The binder, a nanobody (VHH), covered a patch of a Leptospira STAS domain-containing protein where a β-strand near the N-terminus runs beside a helix. The strand presented backbone hydrogen-bonding groups and several charged side chains, while isoleucines from both elements formed a hydrophobic surface between them.

Target sequence: MQELPYEIEQEKVNGTVIVQIKGRMESGPLDKITQTILDEMIAPDRKFLVLDFSELRYISSLGIRMILDVKMSLQKKSKEVALVGVSSSISQVFHLLGLSGAFQFYDSRQDALKYYEENSKK

Starting binder sequence: QVQLQESGGGLVQAGDSLRLSCTTSGSTSDLEAIGWFRQAPGEEREFGASINTVGFKDYADSVKGRFTISRDNAKNTVYLQMNSLKAEDTAVYYCAASESRSVDDISSFDYWGQGTQVTVSS

The two are predicted to dock like this:
């Protein structure tokens, strides 16, 4: 009854923080989730955030707004965000909202990590 | 002011499962995360898993895929379900609590239980 319709699993790979969101991201403590992600990214060597949507079945407009807030906050600190594993149905929601060009999308964590590794050498 | 009580430890065979429980009591309103740590004889206490109040879960690589952390807010209890136990899982398991939702290491945890022994025989 008080069960969350989502789970969030995190891990760290060098300077990359990976946050996997599973299930249905409709509502709930979105402000606290935002702040928790931003707190994980405070360390100077944590420059890349990967949001893994491969087990995300649904996201609401409020959930997308949360993702935008995270991206905007990290951009101010010269930190990048990539989305991975976005399903075709969720991709269409981004498209309908005119947000397809607002994010870096990759098929897998491996693709996003390769991008970060190549660009951190600059 | 904060009390943590572990239970569920014991002697099992390799391959078995155990579920540990951590019940919190006292002045718990400021607690934001619960973690499980373990300490084998002669070793340093090491992180196992954590869960925070907004649903973030984190696991040490050595237990990922075998251990699952969960919470029952109605009972003020956090569980560690330990499957496919190995001899190297033998340790005293400690429950710990933090007032931070983002916990990086052992120093993030200010409140500790007494520990419960888990012994896995081969």
């Amino acid at each position: 009854m008080q069960e969350l319709p989502y789970e969030i699993e995190q891990e760290k790979v060098n300077g990359t923080v990976i946050v996997q969101i599973k299930g249905r991201m409709e509502s709930g403590p979105l402000d606290k989730i935002t702040q928790t992600i931003l707190d994980e990214m405070i360390a100077p060597d944590r420059k890349f955030l990967v949001l893994d949507f491969s087990e995300l079945r649904y996201i609401s407009s409020l959930g997308i707004r949360m993702i935008l807030d995270v991206k905007m906050s990290l951009q101010k600190k010269s930190k990048e965000v990539a989305l991975v594993g976005v399903s075709s149905s969720i991709s269409q929601v981004f498209h309908l909202l005119g947000l397809s060009g607002a994010f870096q999308f990759y098929d897998s964590r491996q693709d996003a990590l390769k991008y970060y590794e190549e660009n951190s050498k600059k | 002011q904060v009390q943590l009580q572990e239970s569920g430890g014991g002697l099992v065979q390799a391959g078995d499962s155990l579920r540990l429980s951590c019940t919190t009591s006292g002045s718990t309103s400021d607690l934001e995360a619960i973690g499980w740590f373990r300490q084998a004889p002669g070793e340093e206490r090491e992180f196992g898993a954590s869960i925070n109040t907004v649903g973030f879960k984190d696991y040490a690589d050595s237990v990922k895929g075998r251990f699952t952390i969960s919470r029952d807010n109605a009972k003020n209890t956090v569980y560690l379900q330990m499957n496919s136990l190995k001899a190297e899982d033998t340790a005293v398991y400690y429950c710990a609590a933090s007032e931070s939702r983002s916990v990086d290491d052992i120093s993030s945890f200010d409140y500790w239980g007494q520990g419960t022994q888990v012994t896995v025989s081969s």

Residues are numbered sequentially along each chain, not by an antibody scheme. In the starting design, binder Val54, Gly55 and Lys57 of CDR2 formed backbone hydrogen bonds with the target strand at Tyr6, Ile8 and Gln10, and CDR3 lay against the helix. All structures and binding effects described here are computational estimates that await experimental testing. Each candidate was built from, and compared with, the best design so far, termed the template.

## Candidate 1

For this binder, Asn52Arg/Phe56Tyr/Ser102Tyr was predicted to hinder binding severely. In the template, Phe56 lay against target Ile8, Ile33, Thr36 and Ile37, Ser102 hydrogen-bonded to target Glu40, and Asn52 grazed target Thr36. The candidate could not be placed reliably on the target, so its contacts were unknown, and no single substitution could be blamed.

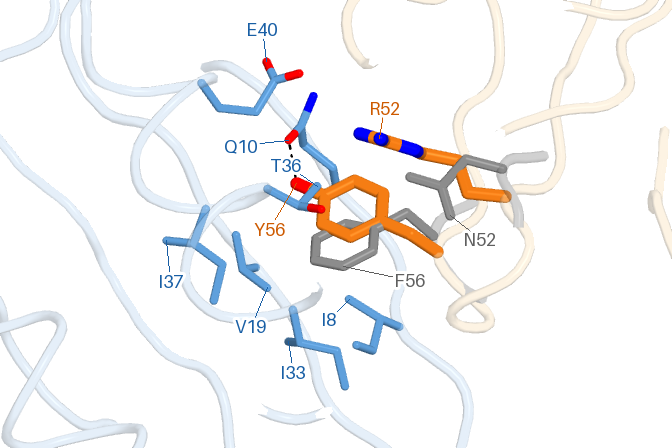
Phe56Tyr and Asn52Arg, with old side chains in gray, new ones in orange, and target residues including Ile8, Ile33, Thr36 and Glu40 in blue. The close-ups each come from a single predicted structure, whose polar contacts are dashed; a bond that most other predictions lack is treated as absent in the text.

## Candidate 2

Introducing Asn52Leu lowered the binder's predicted affinity. Leucine, like asparagine, made only marginal contact with target Thr36. Elsewhere, binder Val54, Asp58 and Arg101 lost interactions with target Ile33, Lys12 and Lys32, respectively, suggesting an indirect effect on how the loops were seated.

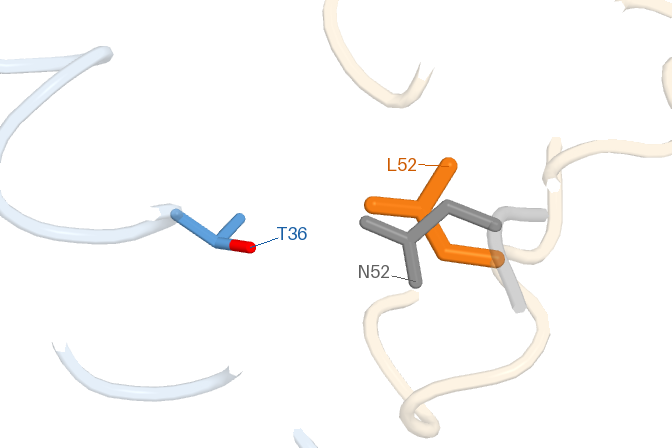
Asn52Leu beside target Thr36.

## Candidate 3

Modelled binding after Val54Tyr/Phe56Leu/Asp58Thr was far worse than that of the template. Val54 had nestled against target Pro29, Lys32 and Ile33, Phe56 had covered the isoleucines, and Asp58 had formed a salt bridge with target Lys12. The substitutions thus added bulk, removed a ring and deleted a charge along CDR2. No dependable binding geometry emerged, and their effects could not be separated.

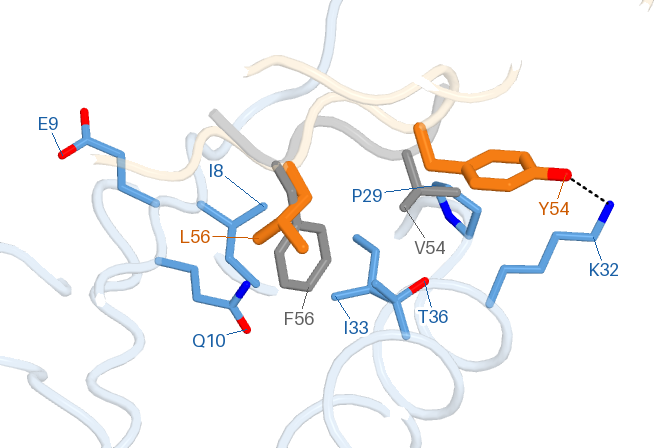
Phe56Leu and Val54Tyr with target residues including Ile8, Pro29, Lys32 and Ile33.

## Candidate 4

For the Asp104Tyr variant, the computed affinity declined. Asp104 in CDR3 had formed a salt bridge with target Arg46, despite lying near the like-charged target Glu40, whereas tyrosine found no lasting contact. The carboxylate therefore appeared to be useful on balance. The starting design remained the template.

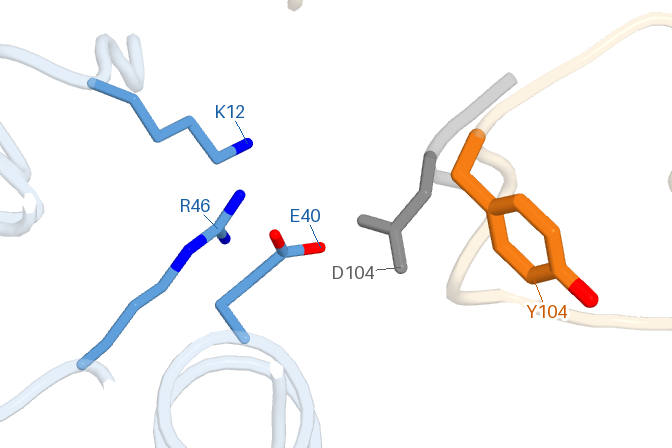
Asp104Tyr with target Lys12, Glu40 and Arg46.

## Candidate 5

For this binder, Asp58Glu was predicted to help binding. Glutamate retained the salt bridge to target Lys12 and the contact with target Gln10, while adding packing against the former and a hydrogen bond to the latter. Binder Asp104 also gained a salt bridge to that lysine. The extra methylene probably let the same charge reach the strand more comfortably. This candidate became the template.

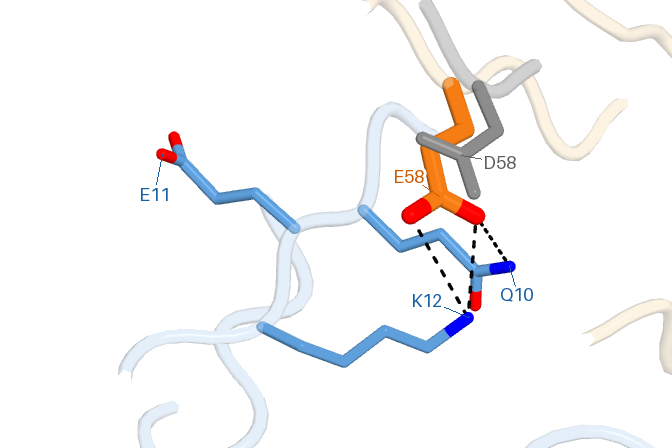
Asp58Glu with target Gln10, Glu11 and Lys12.

## Candidate 6

Introducing Val103Leu raised the expected affinity. Valine in this CDR3 position had only brushed target Lys12 and Glu40, but the longer leucine rested against target Gln10. That packing apparently outweighed the loss of interactions between binder Val54, Ser102 and Asp104 and target Ile33, Glu40 and Arg46, respectively. Val103Leu was carried forward with Asp58Glu.

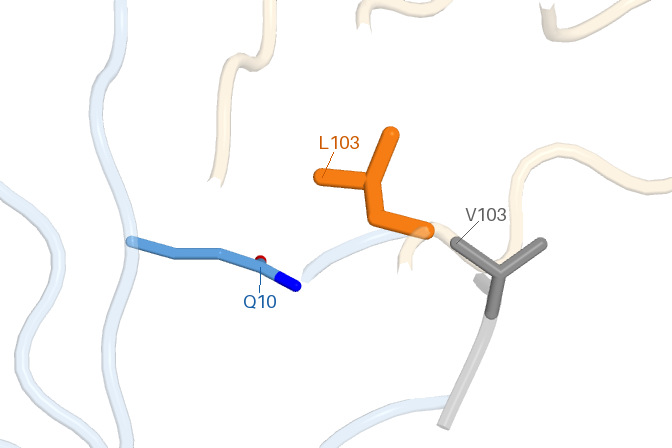
Val103Leu beside target Gln10.

## Candidate 7

Predicted binding after Phe56Ala/Arg101Thr/Asp104Asn was much weaker than that of the template. Ala56 reached only target Ile8, giving up the ring's contacts with the helix. Thr101 exchanged packing on target Lys32 and a hydrogen bond to Thr36 for packing on Thr36 and a hydrogen bond to Asp39. Asn104 touched target Lys12 but could not form the salt bridge. Binder Gly55 also lost its backbone bond to target Ile8, and binder Lys57 its salt bridge to target Glu7. Any of the three substitutions could have contributed.

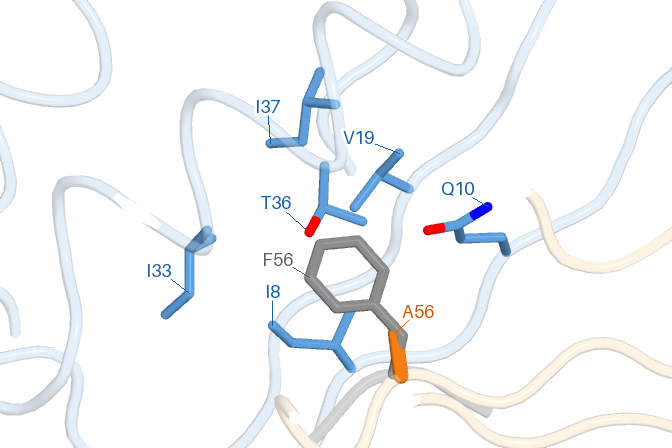
Phe56Ala with target residues including Ile8, Ile33, Thr36 and Ile37.

## Candidate 8

For the Tyr59His variant, the modelled affinity held steady. At this CDR2 position, histidine replaced the tyrosine's packing against target Glu9 with a hydrogen bond. Binder framework residue Lys64 lost its salt bridge to the same glutamate, but gained packing with target Glu11 and no longer lay near the like-charged target Arg109. These exchanges may have cancelled out, and the substitution was not retained.

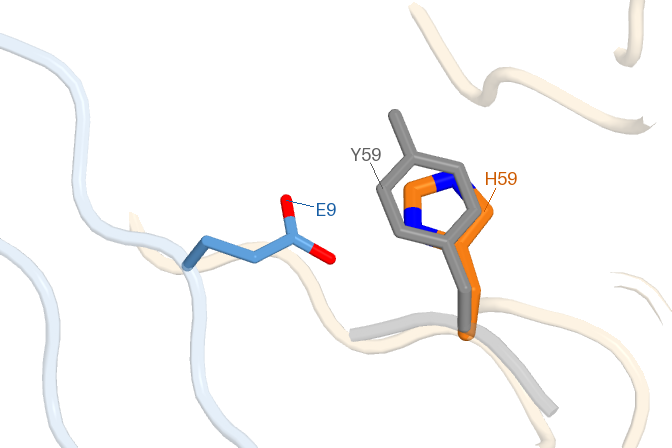
Tyr59His beside target Glu9.

## Candidate 9

For this binder, Thr53Trp/Phe56Ile/Asp110Pro was computed to hinder binding greatly. Binder positions 53 and 110 had no persistent target contact before or after. Ile56 touched target Ile8, Gln10 and Thr36 but not Ile33 or Ile37, and the backbone bonds from binder Val54 and Gly55 to the strand disappeared. Poorer filling of the hydrophobic surface was a plausible cause, although the other two substitutions might have altered loop shape.

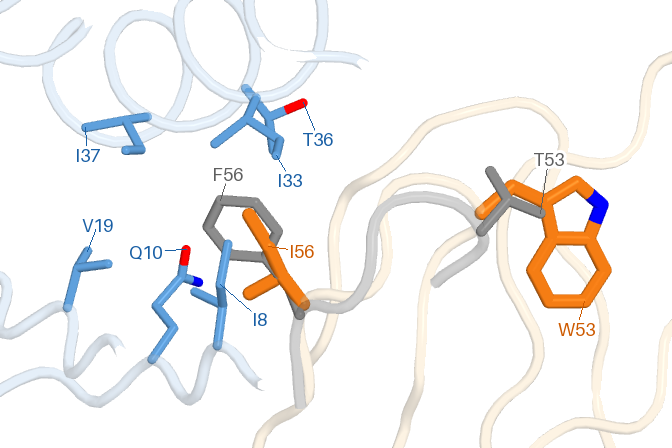
Phe56Ile and Thr53Trp with target residues including Ile8, Gln10, Ile33 and Thr36.

## Candidate 10

Introducing Ile106Val reduced the predicted affinity. Neither side chain at this CDR3 position engaged the target consistently, so the contacts did not explain the result.

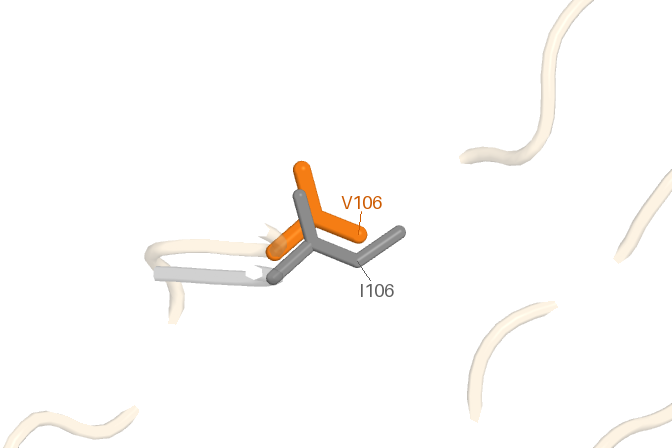
Ile106Val, with no target residue near enough to be drawn.

## Candidate 11

Computed binding after Phe56Tyr alone fell far below that of the template. Tyrosine kept most of the ring's contacts and hydrogen-bonded to the backbone of target Ile33, but lost contact with target Ile37. Binder Glu58 no longer packed against target Gln10 and Lys12, nor binder Leu103 against Gln10. Accommodating a hydroxyl in this largely nonpolar site probably cost more than the new hydrogen bond returned.

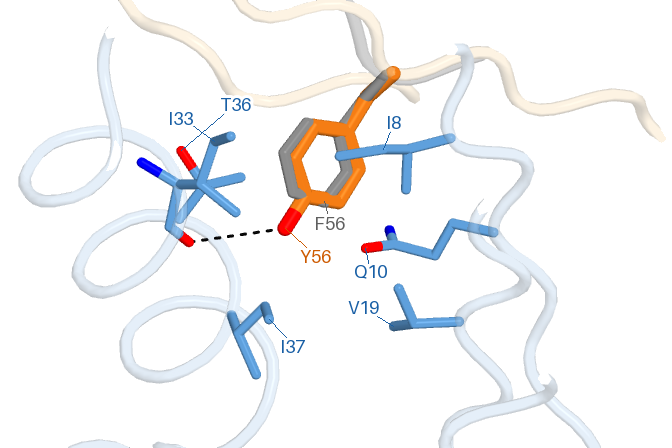
Phe56Tyr with target residues including Ile8, Gln10, Ile33 and Ile37.

## Candidate 12

For the Phe56Ile variant, the expected affinity declined steeply. Isoleucine contacted target Ile8, Gln10, Ile33 and Thr36 but missed Ile37, and binder Gly55 lost its backbone bond to target Ile8. Gains elsewhere, including a salt bridge from binder Arg101 to target Asp39, did not compensate. Hydrophobicity alone thus seemed insufficient. Alanine, tyrosine and isoleucine had all lost target Ile37, suggesting that the site suited the length and flat, nonpolar shape of phenylalanine.

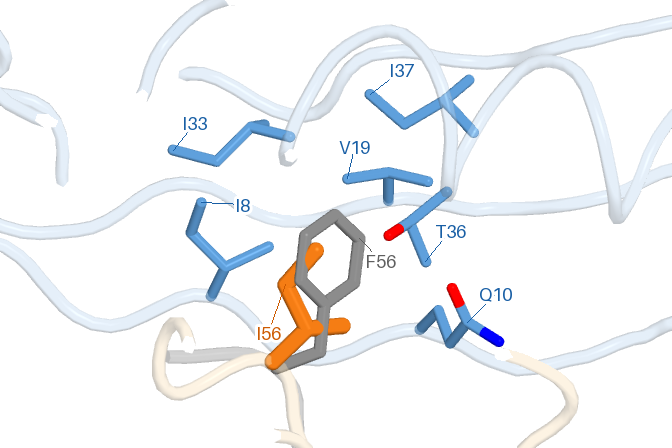
Phe56Ile with target residues including Ile8, Ile33, Thr36 and Ile37.

## Candidate 13

For this binder, Gly55Asp was predicted to impair binding strongly. Aspartate preserved the backbone bond to target Ile8 and added contact with target Leu4. Along the helix, binder Arg101 lost its packing on target Lys32 and its hydrogen bond to Thr36, touching Gln35 instead, while binder Glu32 paired with target Lys32. These mixed changes did not clearly account for so large a loss. A charged side chain may have been costly to accommodate where the two backbones met.

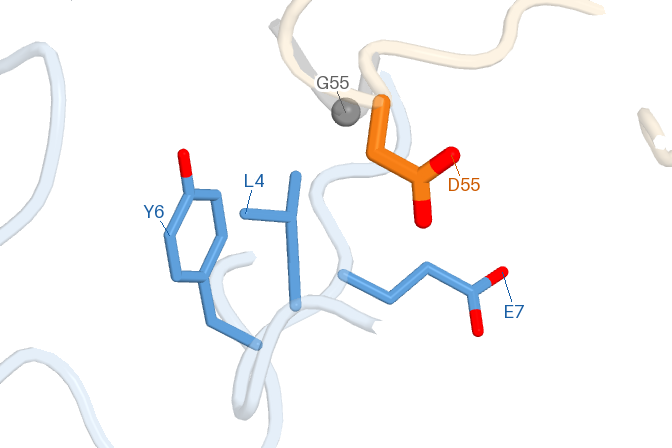
Gly55Asp with target Leu4, Tyr6 and Glu7.

## Candidate 14

Introducing Asn52Arg/Tyr59Gln/Leu103Thr sharply lowered the modelled affinity. Unlike asparagine, Arg52 engaged the target extensively, hydrogen-bonding to Gln10, packing against Thr36 and forming a salt bridge with Glu40. However, binder Gln59 and Thr103 lost their predecessors' contacts with target Glu9 and Gln10, respectively, and binder Glu58 stopped packing against target Lys12. Lost packing along the strand may have been responsible, but the arginine could also have been harmful despite its contacts.

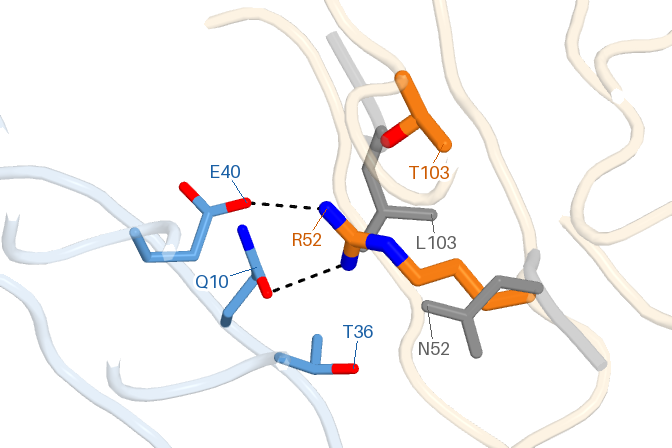
Asn52Arg and Leu103Thr with target Gln10, Thr36 and Glu40.

## Candidate 15

Predicted binding after Tyr59His/Ser102Arg/Ser108Leu was better than that of the template. Ser102 had scarcely reached target Glu40, whereas arginine formed a salt bridge with it and lay against target Asp39, although close to the like-charged target Arg46. His59 again hydrogen-bonded to target Glu9 as binder Lys64 lost its salt bridge there, and binder position 108 made no stable contact in either form. Because Tyr59His alone had been neutral, Ser102Arg was the likeliest contributor, but it was never tested separately. All three substitutions were retained.

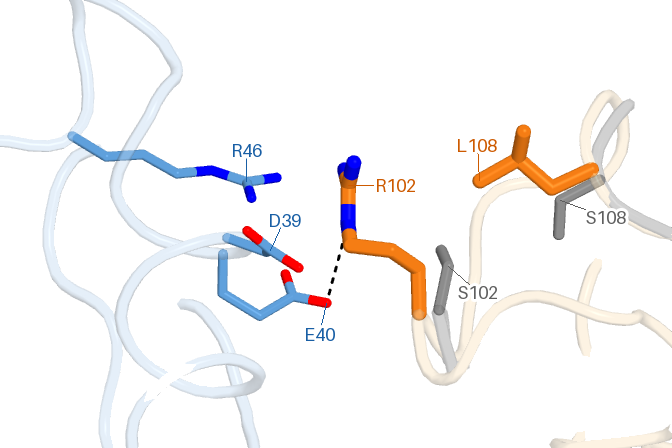
Ser102Arg and Ser108Leu with target Asp39, Glu40 and Arg46.

## Final design

Candidate 15 was the best design overall, carrying Asp58Glu/Tyr59His/Ser102Arg/Val103Leu/Ser108Leu. It was predicted to bind far better than the starting nanobody, through a confidently modelled interface.

Final binder sequence: QVQLQESGGGLVQAGDSLRLSCTTSGSTSDLEAIGWFRQAPGEEREFGASINTVGFKEHADSVKGRFTISRDNAKNTVYLQMNSLKAEDTAVYYCAASESRRLDDISLFDYWGQGTQVTVSS

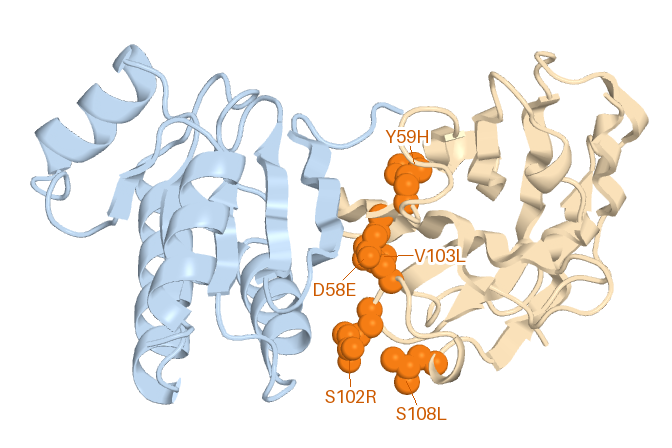
The final complex, with the target in pale blue, the binder in pale orange and side chains that differ from the start as orange spheres.

## Preferences of the target surface

The predictions favored a binder whose CDR2 paired with the target strand through the backbones of Val54, Gly55 and Lys57, with Phe56 spanning the isoleucines between strand and helix. Along the strand, they preferred slightly longer side chains of unchanged character: glutamate at binder position 58 for target Gln10 and Lys12, and leucine at 103 for target Gln10. Tyrosine and histidine served about equally at binder position 59.

Complementary charges surrounded this core. Binder Lys57 and Lys64 met target Glu7 and Glu11, and binder Asp104 met target Lys12. On the helix, binder Arg101 hydrogen-bonded to target Thr36, and an arginine at binder position 102 probably suited target Asp39 and Glu40.

The predictions most strongly disfavored replacing binder Phe56, even with tyrosine or isoleucine, and placing aspartate at position 55. Asn52Leu, Asp104Tyr and Ile106Val were also unfavorable, as were both combinations containing Asn52Arg. Designs fared best when they preserved the phenylalanine and the backbone pairing and extended the contacts around them.